# Mutating a minibinder against an AIG2-like protein

The target is a gamma-glutamylcyclotransferase AIG2-like domain-containing protein from Eubacteriales, or possibly one domain of it: MYYFAYGSNLNKEQMMSRCPDAIPVARVKLHGYQLTFNRVADIVEEEQAITWGAIYTVSSEDIKKLDRYEGYPRLYNKMPVTVEDNLGNIYQAFAYVLTIKGLNEPSDGYYHIIEQGYRDWGLPQKPLREALKRSRLRVPVGHSEGLWRL

The starting design is a 94-residue minibinder: MSRIYELFSEEDKKTAEKLKKALEKVLKARKKGEKDKEAELELDKIVITKKAHKAADKFFDNLTEEEQEKLADERAESLDPDFPYIYMVKVLSA

Backbone model:
């Protein structure tokens, strides 16, 4: 099954650690969606936008692990996507999409993992930087300051 | 409670302690609404490792159904990308 990654799972070291059966396939783009941050990566419909990412093949066991890390179905839900590589090949995949919409800046560590993932796949850095910039507008997100107490 | 910690190897316990120390620095800054770029990058070096993922897998694979439901409820209320490790360290330390 094809999995479209656009966030931290672009980082190959992280993805291979989370999903031992996963196989990198291609860097791809998703038309009509814009990368956003609401503390975590998300994609939202935007007619003129492109979200860059990558395709992995994933096993059913890999999907169970992804679902756990993504908090499916309560935090992230699943959406079918059609993505295109640089040779024009089309892939039917699934993506995780955030159930809580809004804009809020990601943590520096999380952003760094994604930034390395962009380098791992040779993705254009400008859209990633623009998504970060937009997240600094801080559109309200319910209980956004509910950080864990230790 | 600590029943899962008793299942951890000494290597898993060392990994959990390293995560706990790194998370304490990061969470202290986040609680104040501050950025500690150095602490964030230190945590990044740990969470990306196979050792961290192995410890996390062992922890989550041994949760009861009731504990998994509680985790899911708390996860839905938190947008923190480090939440799985935060939850693990909290439970293992209790």
């Amino acid at each position: 099954m094809y999995y479209f990654a656009y966030g931290s799972n672009l980082n190959k070291e992280q993805m291979m650690s989370r999903c031992p059966d996963a196989i990198p396939v291609a860097r791809v783009k998703l038309h009509g969606y814009q990368l956003t941050f609401n503390r975590v990566a998300d994609i939202v419909e935007e007619e003129q936008a492109i979200t860059w990412g990558a395709i992995y093949t994933v096993s059913s066991e890999d999907i169970k692990k992804l679902d756990r890390y993504e908090g499916y179905p309560r935090l992230y839900n699943k959406m079918p996507v059609t993505v295109e590589d640089n040779l024009g090949n089309i892939y039917q995949a699934f993506a995780y999409v955030l159930t809580i919409k809004g804009l809020n800046e990601p943590s520096d560590g999380y952003y760094h993992i994604i930034e390395q993932g962009y380098r791992d796949w040779g993705l254009p850095q400008k859209p990633l930087r623009e998504a970060l910039k937009r997240s600094r507008l801080r559109v309200p997100v319910g209980h956004s300051e509910g950080l864990w107490r230790l | 409670m600590s029943r899962i910690y008793e299942l951890f190897s000494e290597e898993d316990k060392k990994t959990a302690e390293k995560l706990k120390k790194a998370l304490e620095k990061v969470l202290k800054a986040r609680k104040k609404g501050e950025k500690d770029k150095e602490a964030e990058l230190e945590l990044d070096k740990i969470v990306i490792t196979k050792k961290a993922h192995k410890a996390a897998d062992k922890f989550f694979d041994n949760l009861t159904e009731e504990e998994q439901e509680k985790l899911a409820d708390e996860r839905a209320e938190s947008l923190d990308p480090d939440f799985p490790y935060i939850y693990m360290v909290k439970v293992l330390s209790a």

The binder meets the target mainly through three helices. Helix 3 lies against target Glu13, Gln14, Asp108, His112 and Ile113. Helix 4 faces target Ser17, Arg18, Lys65, Arg68 and Tyr69, and helix 5 covers target Arg74 and Leu75.

All structures and effects described here are model predictions, untested by experiment. Each mutant is made from, and compared with, the best design so far, and its mutations carry forward only if it ranks higher.

## 1. p.Ile48Thr

Binder Ile48, in helix 3, rests against target Glu13 and Gln14. With threonine there, the design ranks lower, and the model cannot place it reliably. The smaller, more polar side chain probably covers the carbon portions of those residues less well.

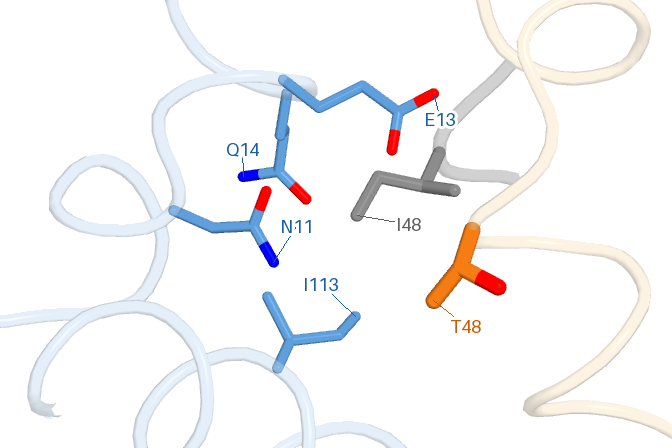
The p.Ile48Thr site, with the old side chain gray, the new one orange, and target Asn11, Glu13, Gln14 and Ile113 blue. Throughout, dashed lines are the polar contacts of just the one model drawn; the text counts only contacts that most of the models share.

## 2. p.Phe60Val

Valine replaces binder Phe60, which lies against target Arg68 from helix 4. The predicted effect is negative, and no dependable arrangement emerges. An aromatic ring offers arginine a broad face that a short, branched side chain probably cannot match.

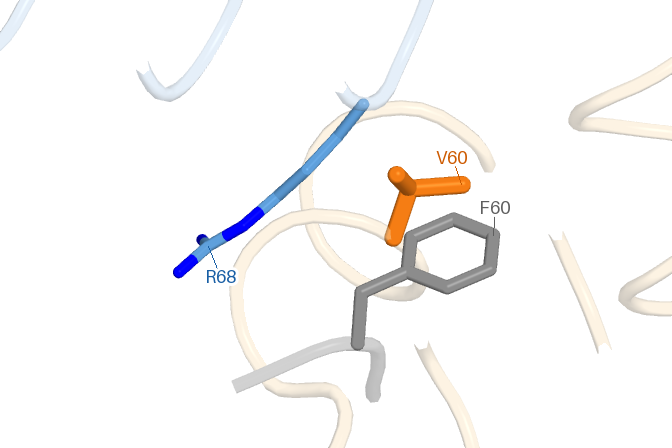
The p.Phe60Val mutation beside target Arg68.

## 3. p.Ile48Asp

Binder Ile48, the neighbor of target Glu13 and Gln14, now becomes aspartate. The calculation disfavors this mutant and leaves its placement uncertain. As with threonine, lost hydrophobic surface is a likely cause, and repulsion from target Glu13 may add to it.

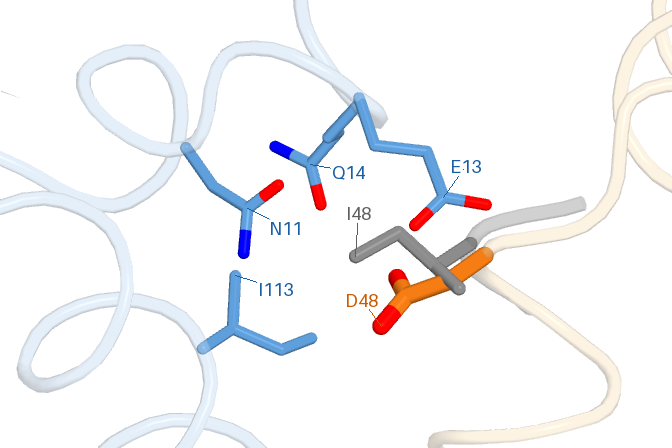
The p.Ile48Asp mutant laid onto the earlier pose, near target Asn11, Glu13, Gln14 and Ile113.

## 4. p.Glu40Lys and p.Ser78Met

Binder Glu40 in helix 3 contacts target Asp108, while binder Ser78 in helix 5 only grazes target Leu75. Changing them to lysine and methionine gives a poorer predicted binder with no trustworthy pose. Lysine near an aspartate looks attractive on paper, but its effect cannot be separated from the methionine's.

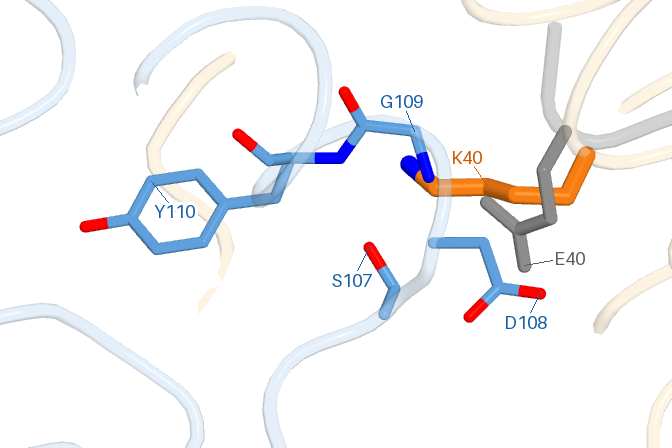
The p.Glu40Lys mutation overlaid on the earlier pose, with target Ser107, Asp108, Gly109 and Tyr110.

## 5. p.Lys31Arg and p.Lys37Arg

Two binder lysines become arginines: Lys31 in helix 2, which has no consistent target partner, and Lys37 in helix 3, which touches target Asp108. The pair is predicted to be strongly advantageous, and both carry forward.

The contacts do little to explain this. Binder Arg31 still lacks a steady partner, Arg37 only brushes target Asp108, and binder Ala72 loses contact with target Arg74. This mutant cannot tell us which arginine matters.

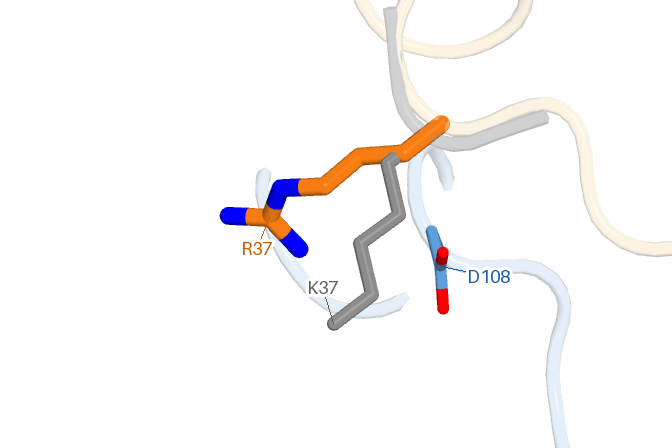
The p.Lys37Arg mutation next to target Asp108.

## 6. p.Ala76Val

Binder Ala76 in helix 5 sits against target Arg74. With valine in its place, the mutant ranks higher and becomes the best design so far.

Val76 keeps that contact and also reaches target Ile100, suggesting that its extra methyl groups fill a small hydrophobic space. Among other changes, binder Arg31 now meets target Arg149, and binder Asp57 hydrogen-bonds to target Tyr69.

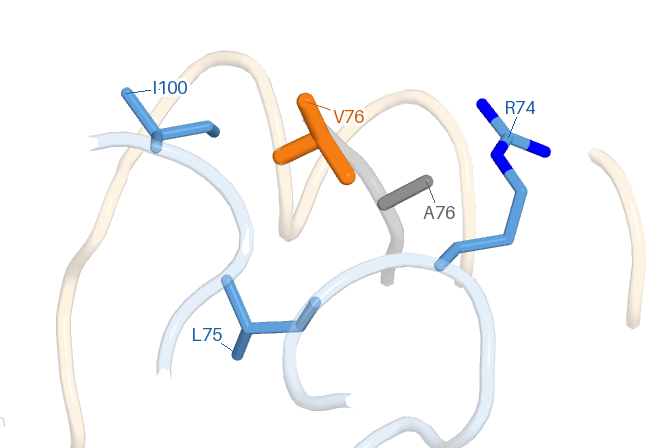
The p.Ala76Val mutation among target Arg74, Leu75 and Ile100.

## 7. p.Arg37Lys

Binder Arg37, which leans on target Asp108 in the best design so far, returns to lysine. The predicted effect is strongly negative.

Lys37 holds no steady target contact, and binder Glu24 and Arg31 lose their packing against target Leu150 and Arg149. Since the charge is unchanged, arginine's longer reach or broader tip may be what counts. This also suggests that Arg37 contributes to the gain in mutant 5.

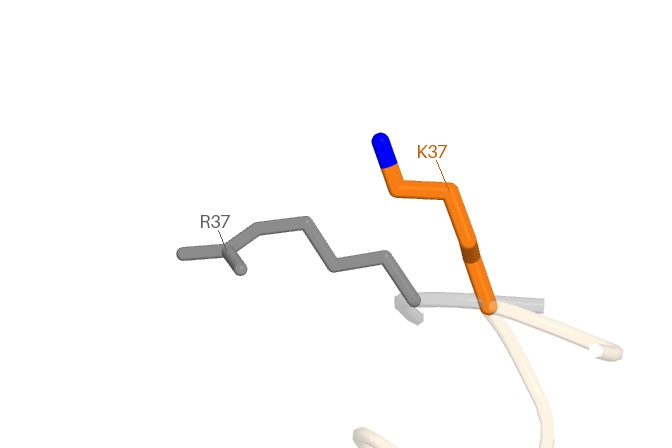
The p.Arg37Lys site, with the old binder laid onto the new pose and no target residue close enough to draw.

## 8. p.Leu27Thr

Threonine replaces binder Leu27, a helix 2 residue nestled against target Trp148 and Leu150. The mutant ranks far lower and cannot be docked with confidence. These large nonpolar partners probably need more hydrophobic bulk than threonine offers.

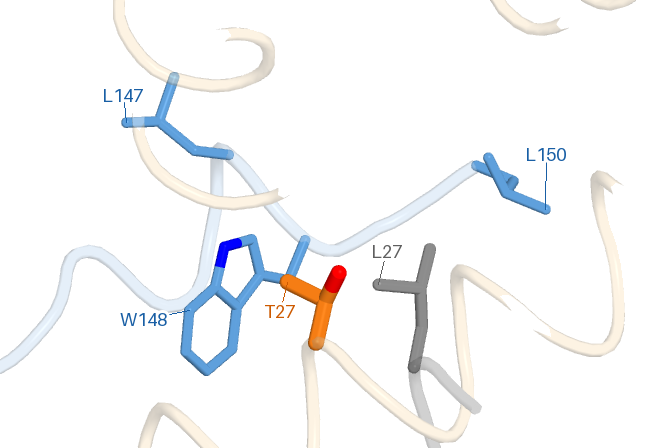
The p.Leu27Thr mutant superimposed on the earlier pose, with target Leu147, Trp148 and Leu150.

## 9. p.Glu40Tyr

Binder Glu40, in contact with target Asp108, becomes tyrosine. The calculation strongly disfavors the change.

Tyr40 reaches target Gly109, Tyr110 and Ile113, but the binder shifts. Its Glu24 leaves target Leu150, and its Arg31 loses a hydrogen bond to the backbone of target Trp148. Accommodating the ring appears to cost helix 2 part of its hold.

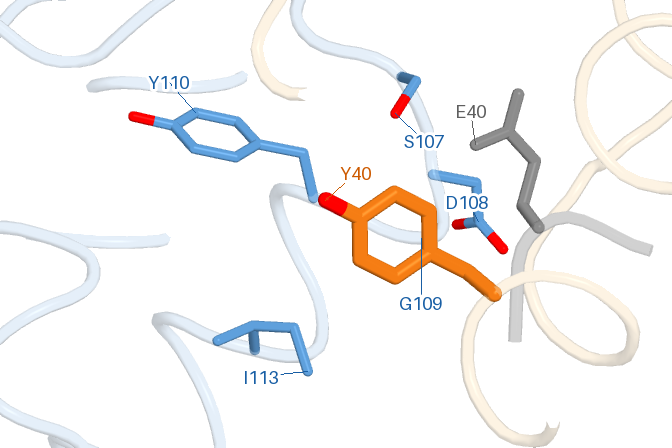
The p.Glu40Tyr mutation with target Ser107, Asp108, Gly109, Tyr110 and Ile113.

## 10. p.Val76Asn

Asparagine takes the place of binder Val76, which touches target Arg74 and Ile100. The result is a much poorer predicted binder.

Asn76 contacts target Arg74 and Leu75 but misses Ile100, the pose moves, and the same helix 2 contacts disappear. Both alanine and asparagine rank below valine, consistent with a preference for a nonpolar group that reaches target Ile100.

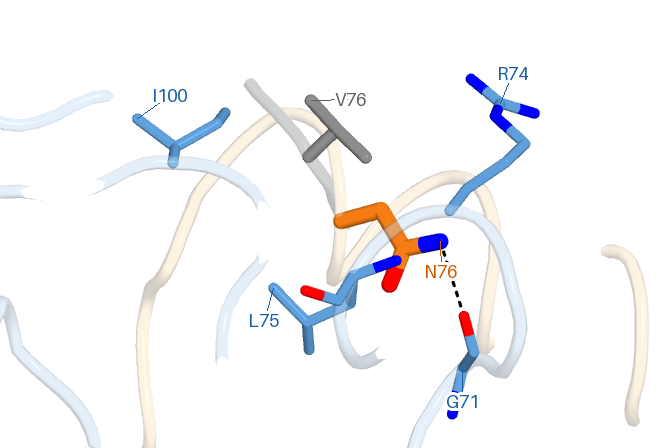
The p.Val76Asn mutation near target Gly71, Arg74, Leu75 and Ile100.

## 11. p.Val47Phe

Binder Val47 in helix 3 makes only glancing contact with target Ile113. Enlarging it to phenylalanine is predicted to be severely damaging.

The ring finds no lasting target partner. Binder Lys35 gains a salt bridge to target Asp108, but binder Glu24 and Arg31 again lose contacts. The added bulk may disturb how the helices sit.

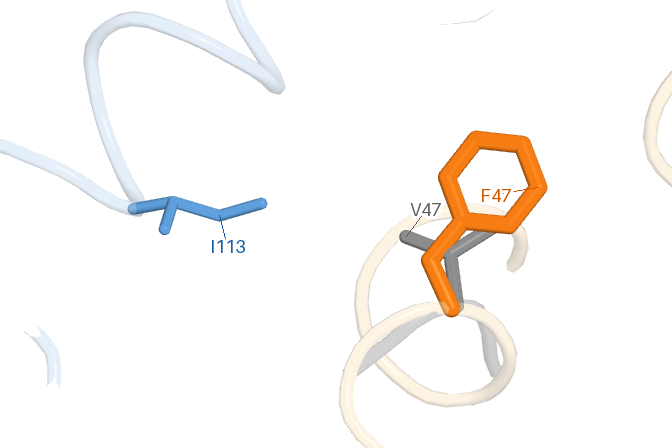
The p.Val47Phe mutation beside target Ile113.

## 12. p.His53Phe and p.Ile86Tyr

Binder His53 in helix 4 fits against target Ser17, Arg18 and Tyr69, hydrogen-bonding to Arg18. Binder Ile86 in helix 6 skims target Leu147, Trp148 and Leu150. With phenylalanine and tyrosine in their places, the design ranks far lower and has no reliable placement. Phenylalanine cannot make histidine's hydrogen bond, though either mutation could be responsible.

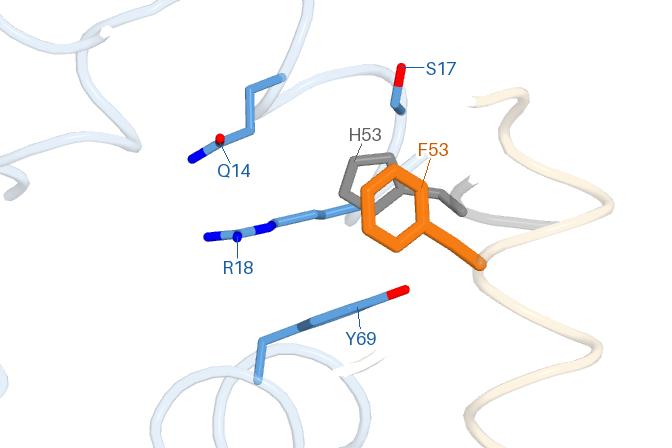
The p.His53Phe mutation laid onto the earlier pose, with target Gln14, Ser17, Arg18 and Tyr69.

## 13. p.Glu24Phe and p.Asp57Trp

Two acidic binder residues become aromatic. Glu24 touches target Leu150, while Asp57 forms salt bridges with target Lys65 and Arg68 and a hydrogen bond with Tyr69. The predicted effect is strongly negative, and the pose is unresolved. Removing a carboxylate from this basic patch is a plausible cause, but neither mutation is tried alone.

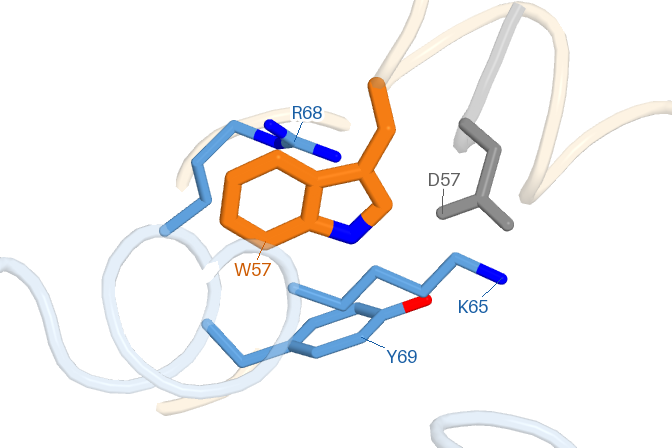
The p.Asp57Trp mutation facing target Lys65, Arg68 and Tyr69.

## 14. p.Asp73Trp

Binder Asp73 in helix 5 forms a salt bridge with target Arg74. Tryptophan here is heavily disfavored by the calculation, which finds no convincing complex. Although tryptophan can stack on arginine, the lost charge pairing or the added bulk probably outweighs any such benefit.

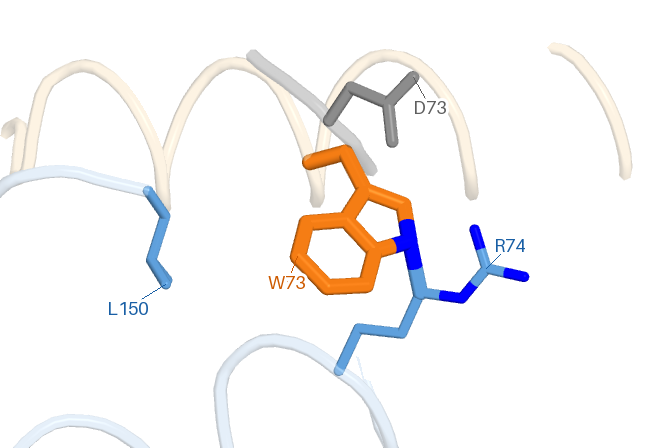
The p.Asp73Trp mutation with target Arg74 and Leu150.

## 15. p.Ile48Asp and p.Val76Ala

Binder Ile48 now contacts target Glu13, Gln14 and Ile113, and its backbone hydrogen-bonds to target Ser17. It becomes aspartate, while binder Val76, against target Arg74 and Ile100, returns to alanine. The mutant is a far poorer predicted binder, with an uncertain pose. This agrees with mutants 3 and 6, and probably reflects lost hydrophobic packing at both sites.

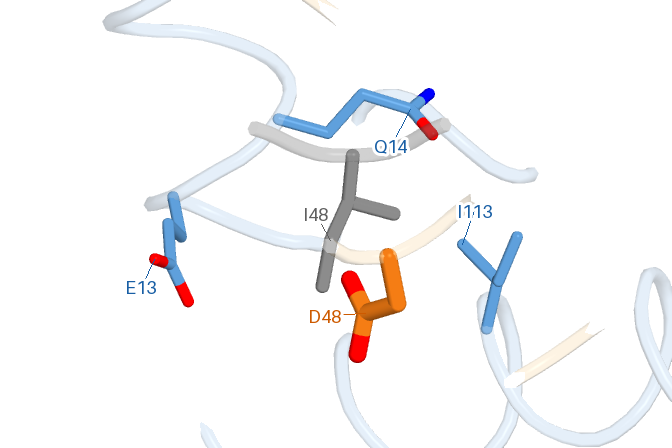
The p.Ile48Asp mutation near target Glu13, Gln14 and Ile113.

## 16. p.Glu34Lys and p.Phe83Ala

Binder Glu34, a loop residue with no regular target contact, becomes lysine. Binder Phe83, which meets target Leu147 from helix 6, becomes alanine. Together they are predicted to be highly damaging, and the model settles on no clear arrangement. Losing the ring's hydrophobic contact may explain this, though the charge reversal could also matter.

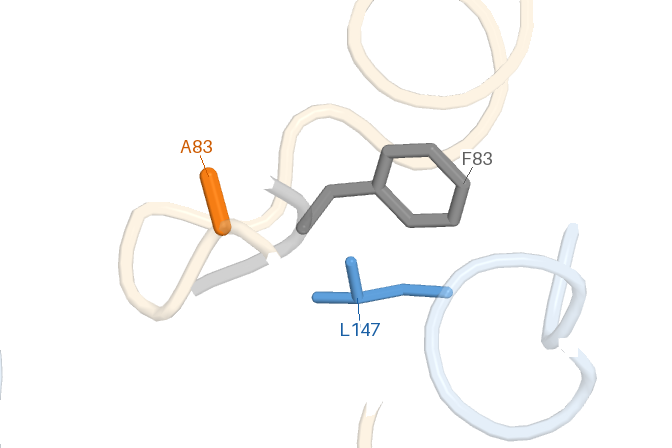
The p.Phe83Ala mutation next to target Leu147.

## 17. p.Asp44Ala

Binder Asp44 in helix 3 lies against target Gly109 and Ile113 and hydrogen-bonds to target His112. Alanine here is favored by the calculation and is kept.

Ala44 retains both packing contacts without the hydrogen bond. A methyl group probably suits this nonpolar spot better than a carboxylate, which is costly to shield from water.

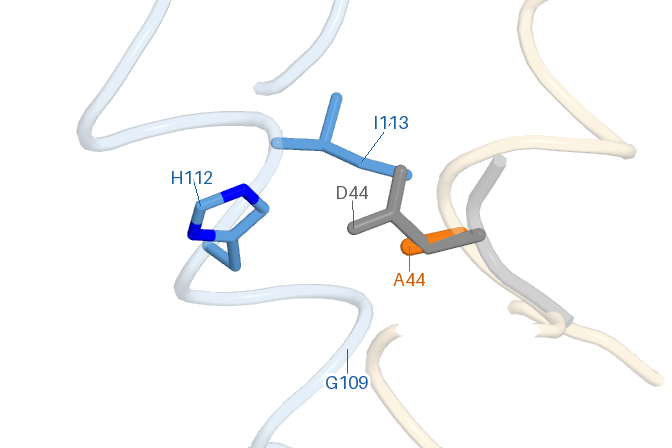
The p.Asp44Ala mutation with target Gly109, His112 and Ile113.

## The best design and what the target wants

Mutant 17 is the best overall and ranks far above the start. It carries p.Lys31Arg, p.Lys37Arg, p.Asp44Ala and p.Ala76Val.

Its sequence is: MSRIYELFSEEDKKTAEKLKKALEKVLKARRKGEKDREAELELAKIVITKKAHKAADKFFDNLTEEEQEKLADERVESLDPDFPYIYMVKVLSA

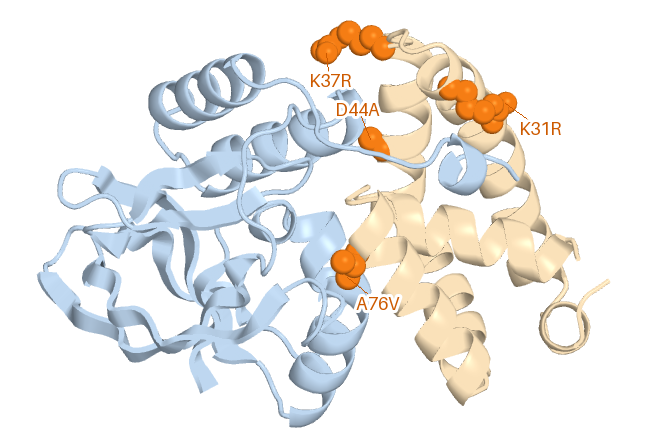
The whole final complex, with the target pale blue, the binder pale orange and side chains that differ from the start as orange spheres.

The predictions favor hydrophobic side chains sized to their sites. These are binder Ala44 against target Gly109 and Ile113, binder Ile48 against target Glu13, Gln14 and Ile113, and binder Val76 reaching target Ile100. Binder Leu27 covers target Trp148 and Leu150, and several low-ranking mutants lose other helix 2 contacts with that same stretch.

Opposite the target's basic residues, the favored design keeps binder Asp73 paired with target Arg74 and aromatic binder Phe60 against target Arg68. Acidic Asp57, hydrogen-bonding His53 and hydrophobic Phe83 also look worth keeping in the binder, although that evidence comes from double mutants. Arginine is favored over lysine at binder position 37, despite its sparse contacts.

The predictions argue against small polar residues at binder positions 27, 48 and 76, and against large rings at 40, 47 and 73. They favor close local fits that leave the rest of the interface in place.